# Substitutions in a minibinder against a probable Fe(2+)-trafficking protein

The target was the probable Fe(2+)-trafficking protein of Francisella tularensis subsp. holarctica.

Target sequence: MTKVFCKKYHQELDAIPFQPLPGELGKKIHNEISNKAWQAWLAHQTILINEYRLNLIEPKAKEFLKEEMYKFLFEGKEEKPEQFSEI

Starting binder sequence: DESIAKLKAQLEKVLPKLRPALRRVARLGPPSHIMENYESQYDGLKKIAKDENIDDEELKEYIILAENFYQNLLIYARLLREKKRRRRRQQQ

A model of the two together, with the target as the first chain:
Amino acid sequence: MTKVFCKKYHQELDAIPFQPLPGELGKKIHNEISNKAWQAWLAHQTILINEYRLNLIEPKAKEFLKEEMYKFLFEGKEEKPEQFSEI
Amino acid sequence: DESIAKLKAQLEKVLPKLRPALRRVARLGPPSHIMENYESQYDGLKKIAKDENIDDEELKEYIILAENFYQNLLIYARLLREKKRRRRRQQQ
């Protein structure tokens, strides 16, 4: 099992099994973010998709989610969603 | 190019997982606009898999997007089931 020192949770945890995005950002995430943090991001992303009615094939949606992903993983914005409006 | 053929095969291995996952979410009774959005994304991925003009960098991106979409569907099904369980506990 490959381990990484997860920058979101500040501890050594299991790595994401494969590079989760192409390019340099994907390499950074693979090296610095645990699978646990990545799964938490996917859960947050699911809520964003539903709340904002995002279509992931659209360029504007991709850019928005990329920005939210970076904030979630690296900028320490761990917001407790008080409640989701829609699930 | 043989690289593109391999990437299209990868994408086509992910797509069969999506339909059962979509059905599972649908059975849990989500709002219709959410299901419509998910169906639109699935339809878009099917069209991309058949696109003759797509390059290898785009295919790599869409393979990852399809895998993430599959995970989004599994996660949403779990959230819907947890919401149902919370409602039952609050009514007791």

All structures and binding outcomes described here were predicted from models of the interface rather than measured.

## Helix 1 and the contact with target Arg53

With R24E introduced, the predicted affinity of the binder for the target held steady. Neither Arg nor Glu at this helix 1 position made a persistent target contact, which probably explains why the charge reversal was tolerated. The starting design remained the parent sequence.

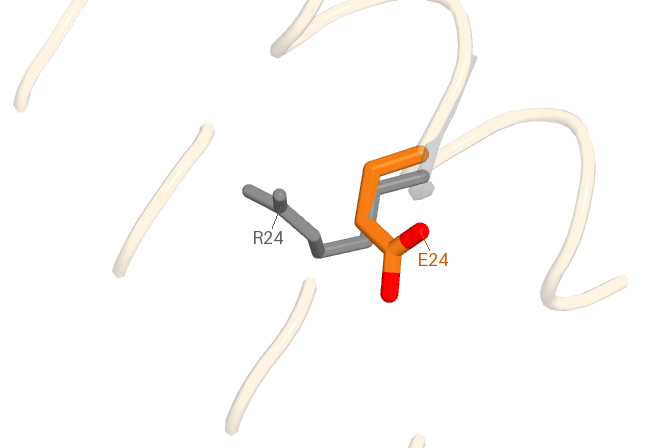
R24E is shown with the old side chain in gray and the new one in orange; target residues, blue in close-ups, were too distant to be drawn. Here and below, any dashes link polar atoms that lie close in one sampled model; some don't hold up in repeat predictions, and the text doesn't count them.

There was reason to expect that H33R/K83V made binding neither stronger nor weaker, and the pair was not kept. On helix 2, Arg33 lay against target Arg53 as His33 had, but brought like charges together. On helix 3, Val83 lost the marginal contact of Lys83 with target Ile87.

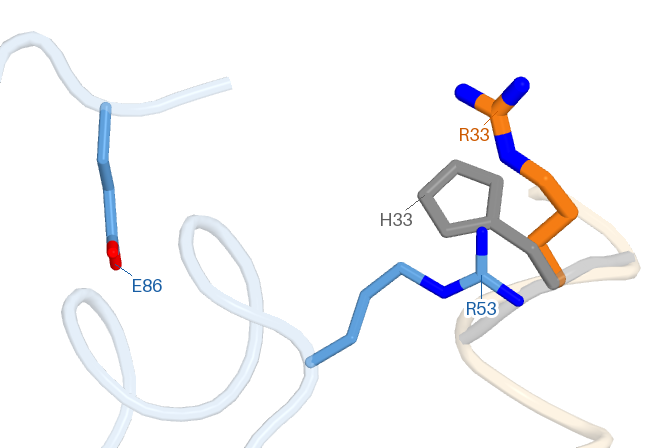
H33R is shown with target Arg53 and Glu86.

## The binding face of helices 2 and 3

Modeling suggested that, upon I34F/L45I/N72D, the binder lost much of its affinity. In the parent sequence, Ile34 and Leu45 of helix 2 respectively met target Asn50 and grazed target Ile57, while Asn72 of helix 3 hydrogen-bonded to target Gln45 and Thr46. Asp carries a charge and lacks the amide donor of Asn, which may suit that site poorly. However, the variant could not be placed reliably on the target, and the cause remained unresolved.

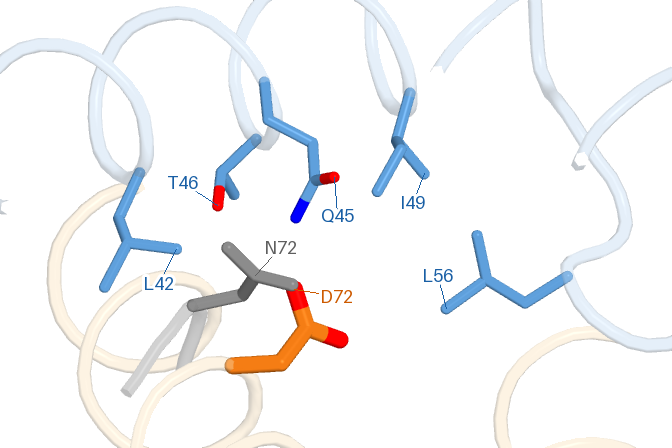
N72D is shown with target Leu42, Gln45, Thr46, Ile49 and Leu56.

Carrying N68L, the binder was improved in predicted binding and became the parent sequence. Asn68 of helix 3 had rested against target Leu42, whereas Leu68 made light contacts with target Trp38, Leu42, Gln45 and Leu56. This largely nonpolar patch plausibly favored a side chain with no amide to desolvate. Elsewhere, binder Leu45 and Leu65 gained contacts with target Ile57, although binder Ser40 lost its hydrogen bond to target Asn55.

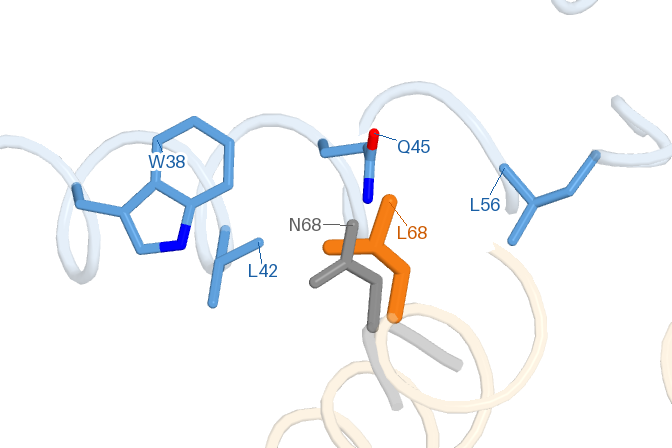
N68L is shown with target Trp38, Leu42, Gln45 and Leu56.

With G44L/Q71R introduced, the computed affinity fell sharply. Gly44 of helix 2 had just reached target Ile57, and Gln71 of helix 3 had lain against target Leu42. Both substitutions added bulk at the interface, but no dependable model of the complex emerged to show their effects.

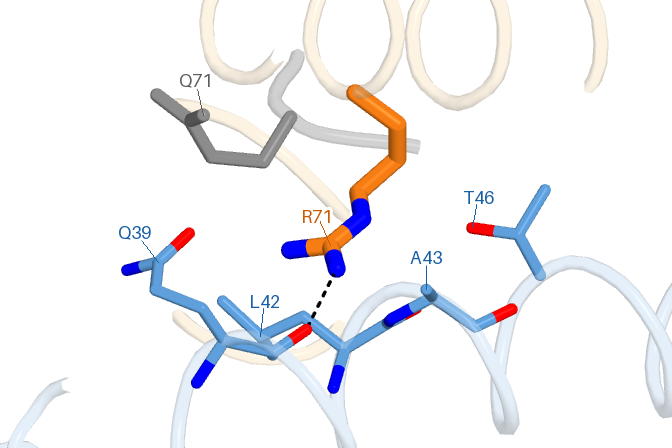
Q71R is shown with target Gln39, Leu42, Ala43 and Thr46.

I48M/E61Q/L68S was expected to make binding much weaker. On helix 2, Met48 met target Ile57 more loosely than Ile48 had. On helix 3, Gln61 gave up the salt bridge from Glu61 to target Lys62 and only brushed target Pro22, while Ser68 kept just a faint contact with target Leu56. Lost charge pairing and reduced nonpolar contact may both have contributed.

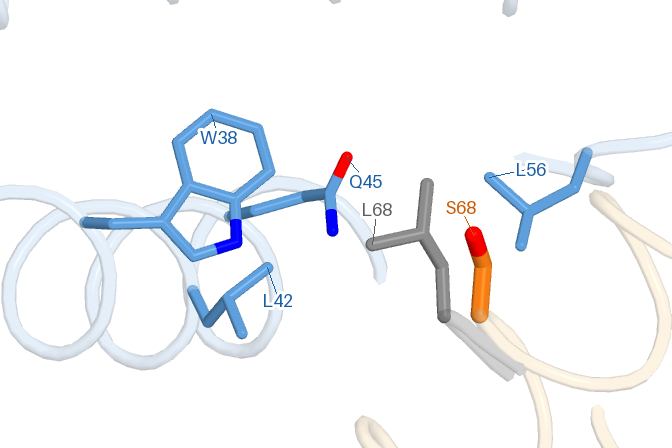
L68S is shown with target Trp38, Leu42, Gln45 and Leu56.

Modeling suggested that, upon S40E/G44F/E61Q, the binder suffered a large loss of affinity. Ser40 and Gly44 of helix 2 had lightly contacted target Asn55 and Ile57, respectively, and binder Glu61 had paired with target Lys62. The variant's bound position was uncertain, so crowding by the larger side chains and loss of the salt bridge remained only possible explanations.

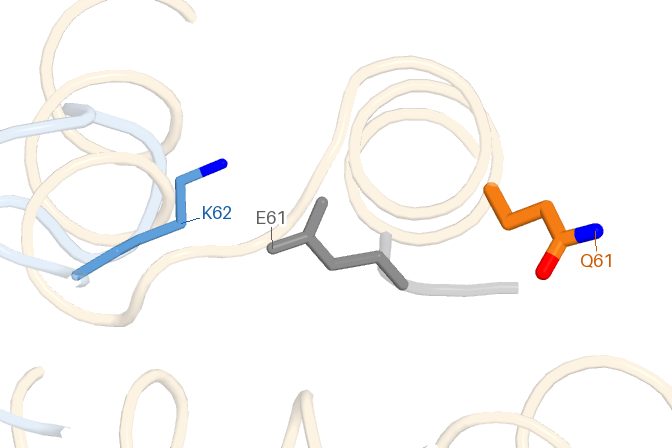
E61Q is shown with target Lys62, with the variant superimposed on the earlier design's pose.

Carrying H33Y, the binder was severely impaired in predicted binding relative to the parent sequence. His33 had rested against target Arg53, but the larger Tyr gave no trustworthy complex. The contacts did not explain the loss.

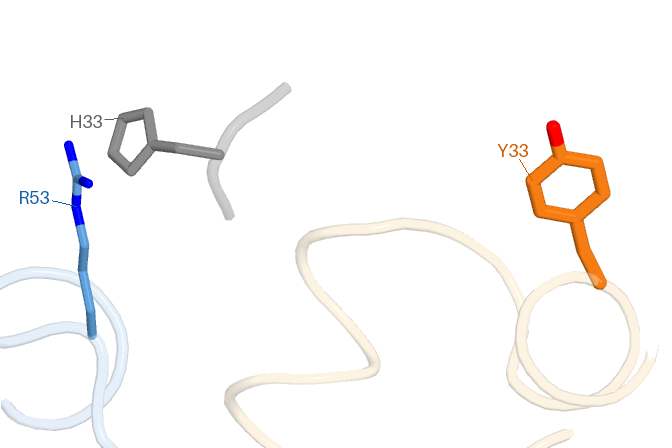
H33Y is shown with target Arg53, with the variant superimposed on the earlier design's pose.

## Helix 3 opposite target Leu42, Gln45 and Thr46

With N72A introduced, the modeled affinity fell. The hydrogen bonds from binder Asn72 to target Gln45 and Thr46 gave way to glancing contacts between Ala72 and target Thr46 and Ile49. A methyl group cannot form such bonds, so these polar residues of the target helix probably lost a useful partner.

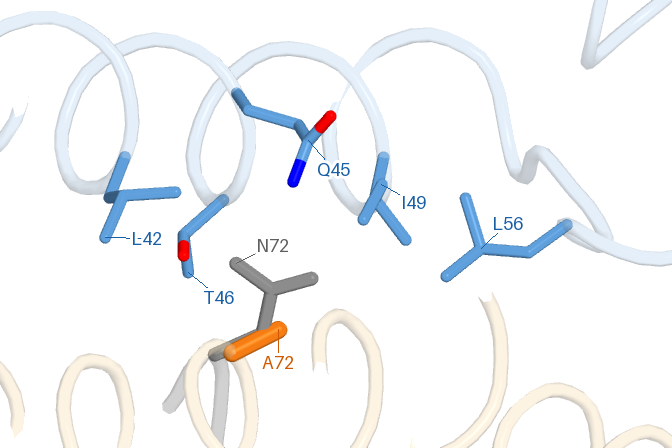
N72A is shown with target Leu42, Gln45, Thr46, Ile49 and Leu56.

There was reason to expect that Q71R alone made binding far weaker. Binder Gln71 had contacted the nonpolar target Leu42, where a longer, charged side chain may have been hard to accommodate, although no reliable bound structure was obtained. Q71R was thus sufficient for a large predicted loss, leaving the role of G44L in the earlier pair unknown.

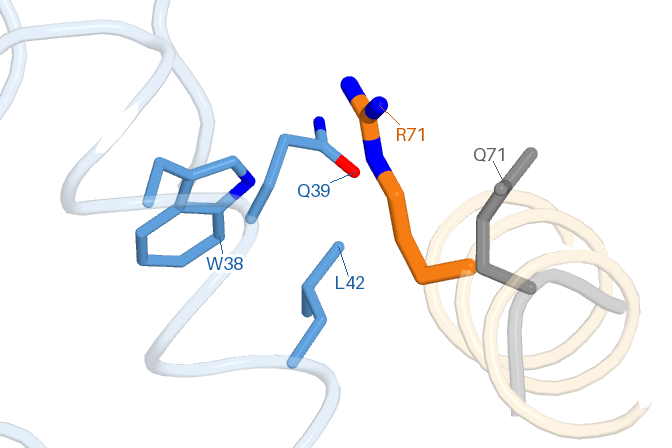
Q71R is shown with target Trp38, Gln39 and Leu42.

## Contacts around target Asn50 and Arg53

Modeling suggested that, upon P20A/G29R/H33Y, the binder gained affinity, and these substitutions joined N68L in the parent sequence. Position 20 in helix 1 and position 29 in the following loop made no lasting target contact before or after. Tyr33 lay against target Arg53, as His33 had. Since H33Y alone had been strongly unfavorable, one or both accompanying substitutions may have altered the binder's local conformation to accommodate Tyr. The contacts themselves did not account for the gain.

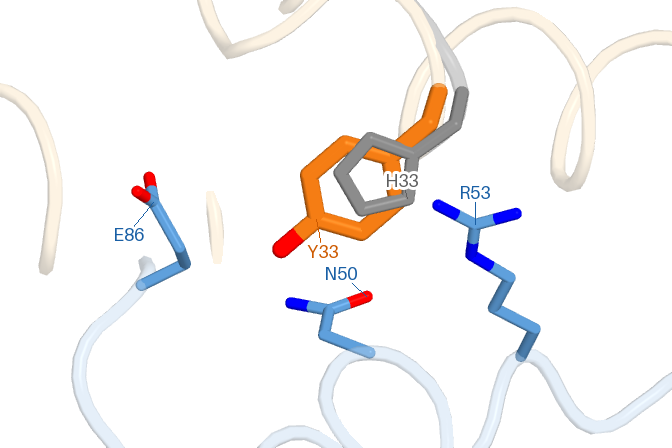
H33Y is shown with target Asn50, Arg53 and Glu86.

Carrying I34T, the binder was impaired in predicted binding relative to the new parent sequence. Binder Ile34 had sat against target Asn50, which the smaller, more polar Thr34 scarcely reached. Looser packing was the likely cause.

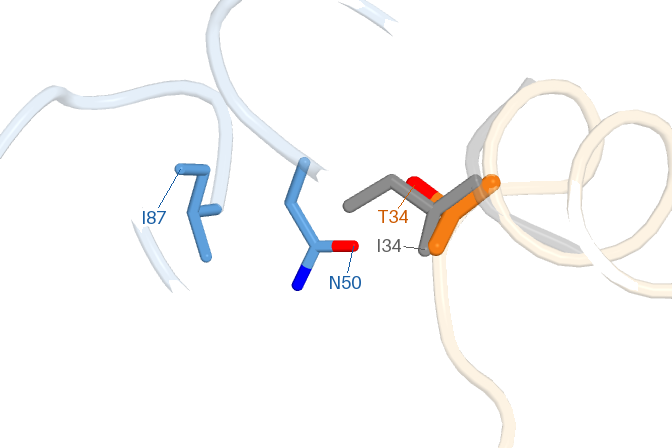
I34T is shown with target Asn50 and Ile87.

With I34L/E61V/L68E introduced, the computed affinity fell. Binder Leu34 preserved the contact with target Asn50, but Val61 lost the salt bridge to target Lys62. Binder Glu68 formed a hydrogen bond to target Gln45 in place of the light contacts of Leu68 with target Trp38 and Leu42. That bond apparently did not offset the combined costs, which may have included placing a charge beside nonpolar residues.

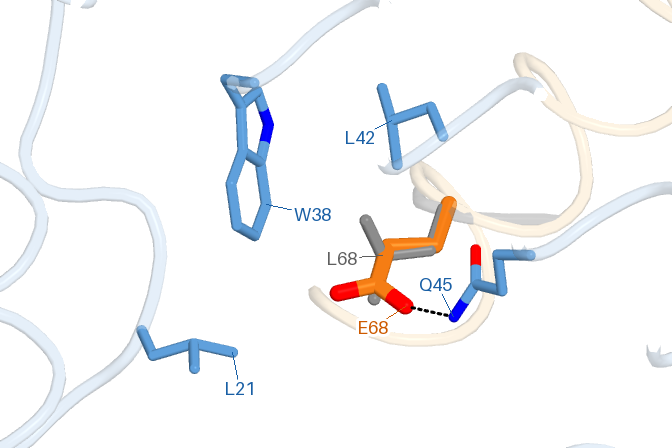
L68E is shown with target Leu21, Trp38, Leu42 and Gln45.

Y38H/G44L/N72V was expected to make binding much weaker. In the parent sequence, Tyr38 of helix 2 hydrogen-bonded to target Asn50, Gly44 skimmed target Ile57, and Asn72 bonded to target Gln45 and Thr46. The shorter His, bulkier Leu and nonpolar Val could each have disturbed these contacts, but the complex was too uncertain to interpret.

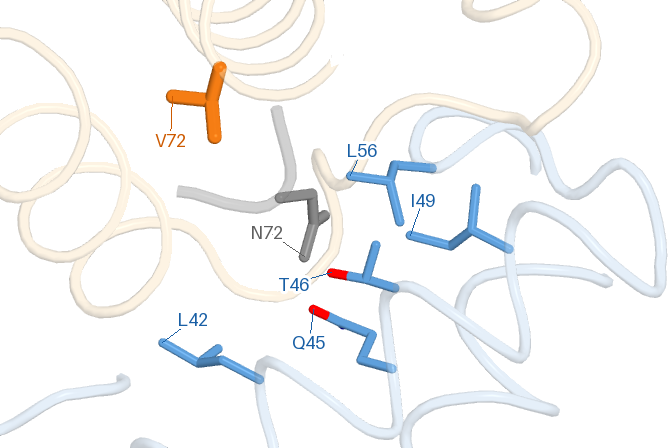
N72V is shown with target Leu42, Gln45, Thr46, Ile49 and Leu56, with the variant superimposed on the earlier design's pose.

## The target loops around Leu56 and Pro22

Modeling suggested that, upon R19K/Q41N, the binder gained affinity, and both substitutions were carried forward. Neither Arg19 nor Lys19 in helix 1 engaged the target consistently. On helix 2, Asn41 kept the hydrogen bonds of Gln41 to the backbone of target Leu54 and Leu56, while its packing shifted from target Asn55 to Leu56. Binder Leu65 and Phe69 gained contacts with target Leu56, and binder Tyr38 settled against target Asn50, although binder Leu45 and Leu65 no longer lay against target Ile57. The shorter amide may have seated this loop more closely, but neither substitution was tested alone.

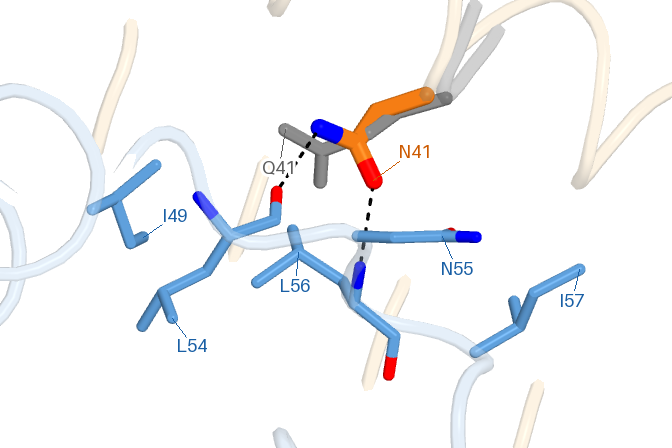
Q41N is shown with target Ile49, Leu54, Asn55, Leu56 and Ile57.

Carrying I48Q/I64N, the binder was essentially unchanged in predicted binding, and the parent sequence was retained. Binder Gln48 contacted target Ile57 as Ile48 had. On helix 3, Asn64 kept the contact of Ile64 with target Pro22, reached target Leu21 and hydrogen-bonded to the backbone of target Pro20. The cost of desolvating the new amides may have balanced these additions.

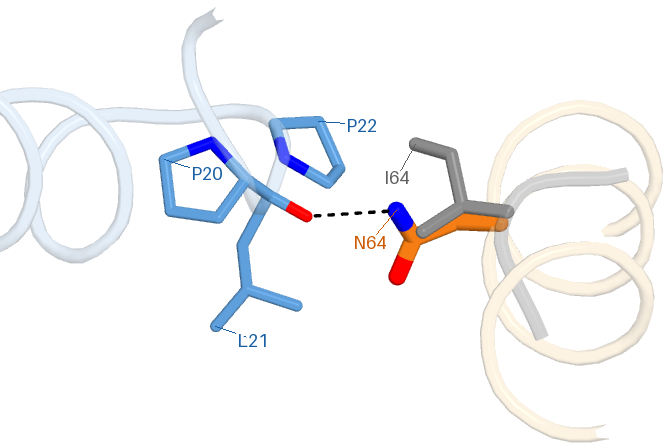
I64N is shown with target Pro20, Leu21 and Pro22.

## The complete interface

The best design combined R19K/P20A/G29R/H33Y/Q41N/N68L. It was predicted to bind far better than the starting design, and its interface was modeled with confidence.

Final binder sequence: DESIAKLKAQLEKVLPKLKAALRRVARLRPPSYIMENYESNYDGLKKIAKDENIDDEELKEYIILAELFYQNLLIYARLLREKKRRRRRQQQ

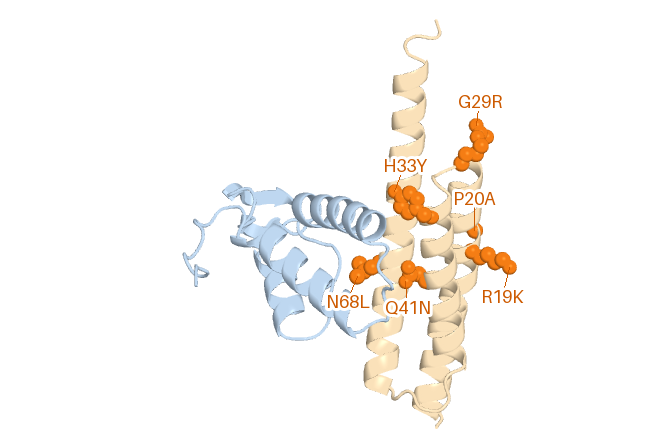
The final complex is shown with the target in pale blue, the binder in pale orange and the side chains that differ from the start as orange spheres.

On binder helix 2, the predictions favored an amide at position 41 bonded to the backbone of target Leu54 and Leu56, with Asn preferred when introduced alongside R19K. Binder Asn37 also bonded to that loop, while Tyr38 and Ile34 engaged target Asn50, with Ile preferred over Thr. Binder Tyr33, beside target Arg53, was favorable only in the company of P20A/G29R.

On binder helix 3, they favored nonpolar Leu68 near target Trp38 and Leu42, and the neutral amide of Asn72 opposite target Gln45 and Thr46. Binder Leu65, Phe69 and Ile75 supplied further nonpolar contact but were never varied, whereas positions 48 and 64 jointly tolerated amides.

The predictions argued against Thr34, Arg71 and Ala72 in the binder. Less certainly, because these changes appeared only in combinations, they also disfavored bulky replacements for Gly44, Ser or Glu at position 68, and removal of the acidic Glu61 that paired with target Lys62.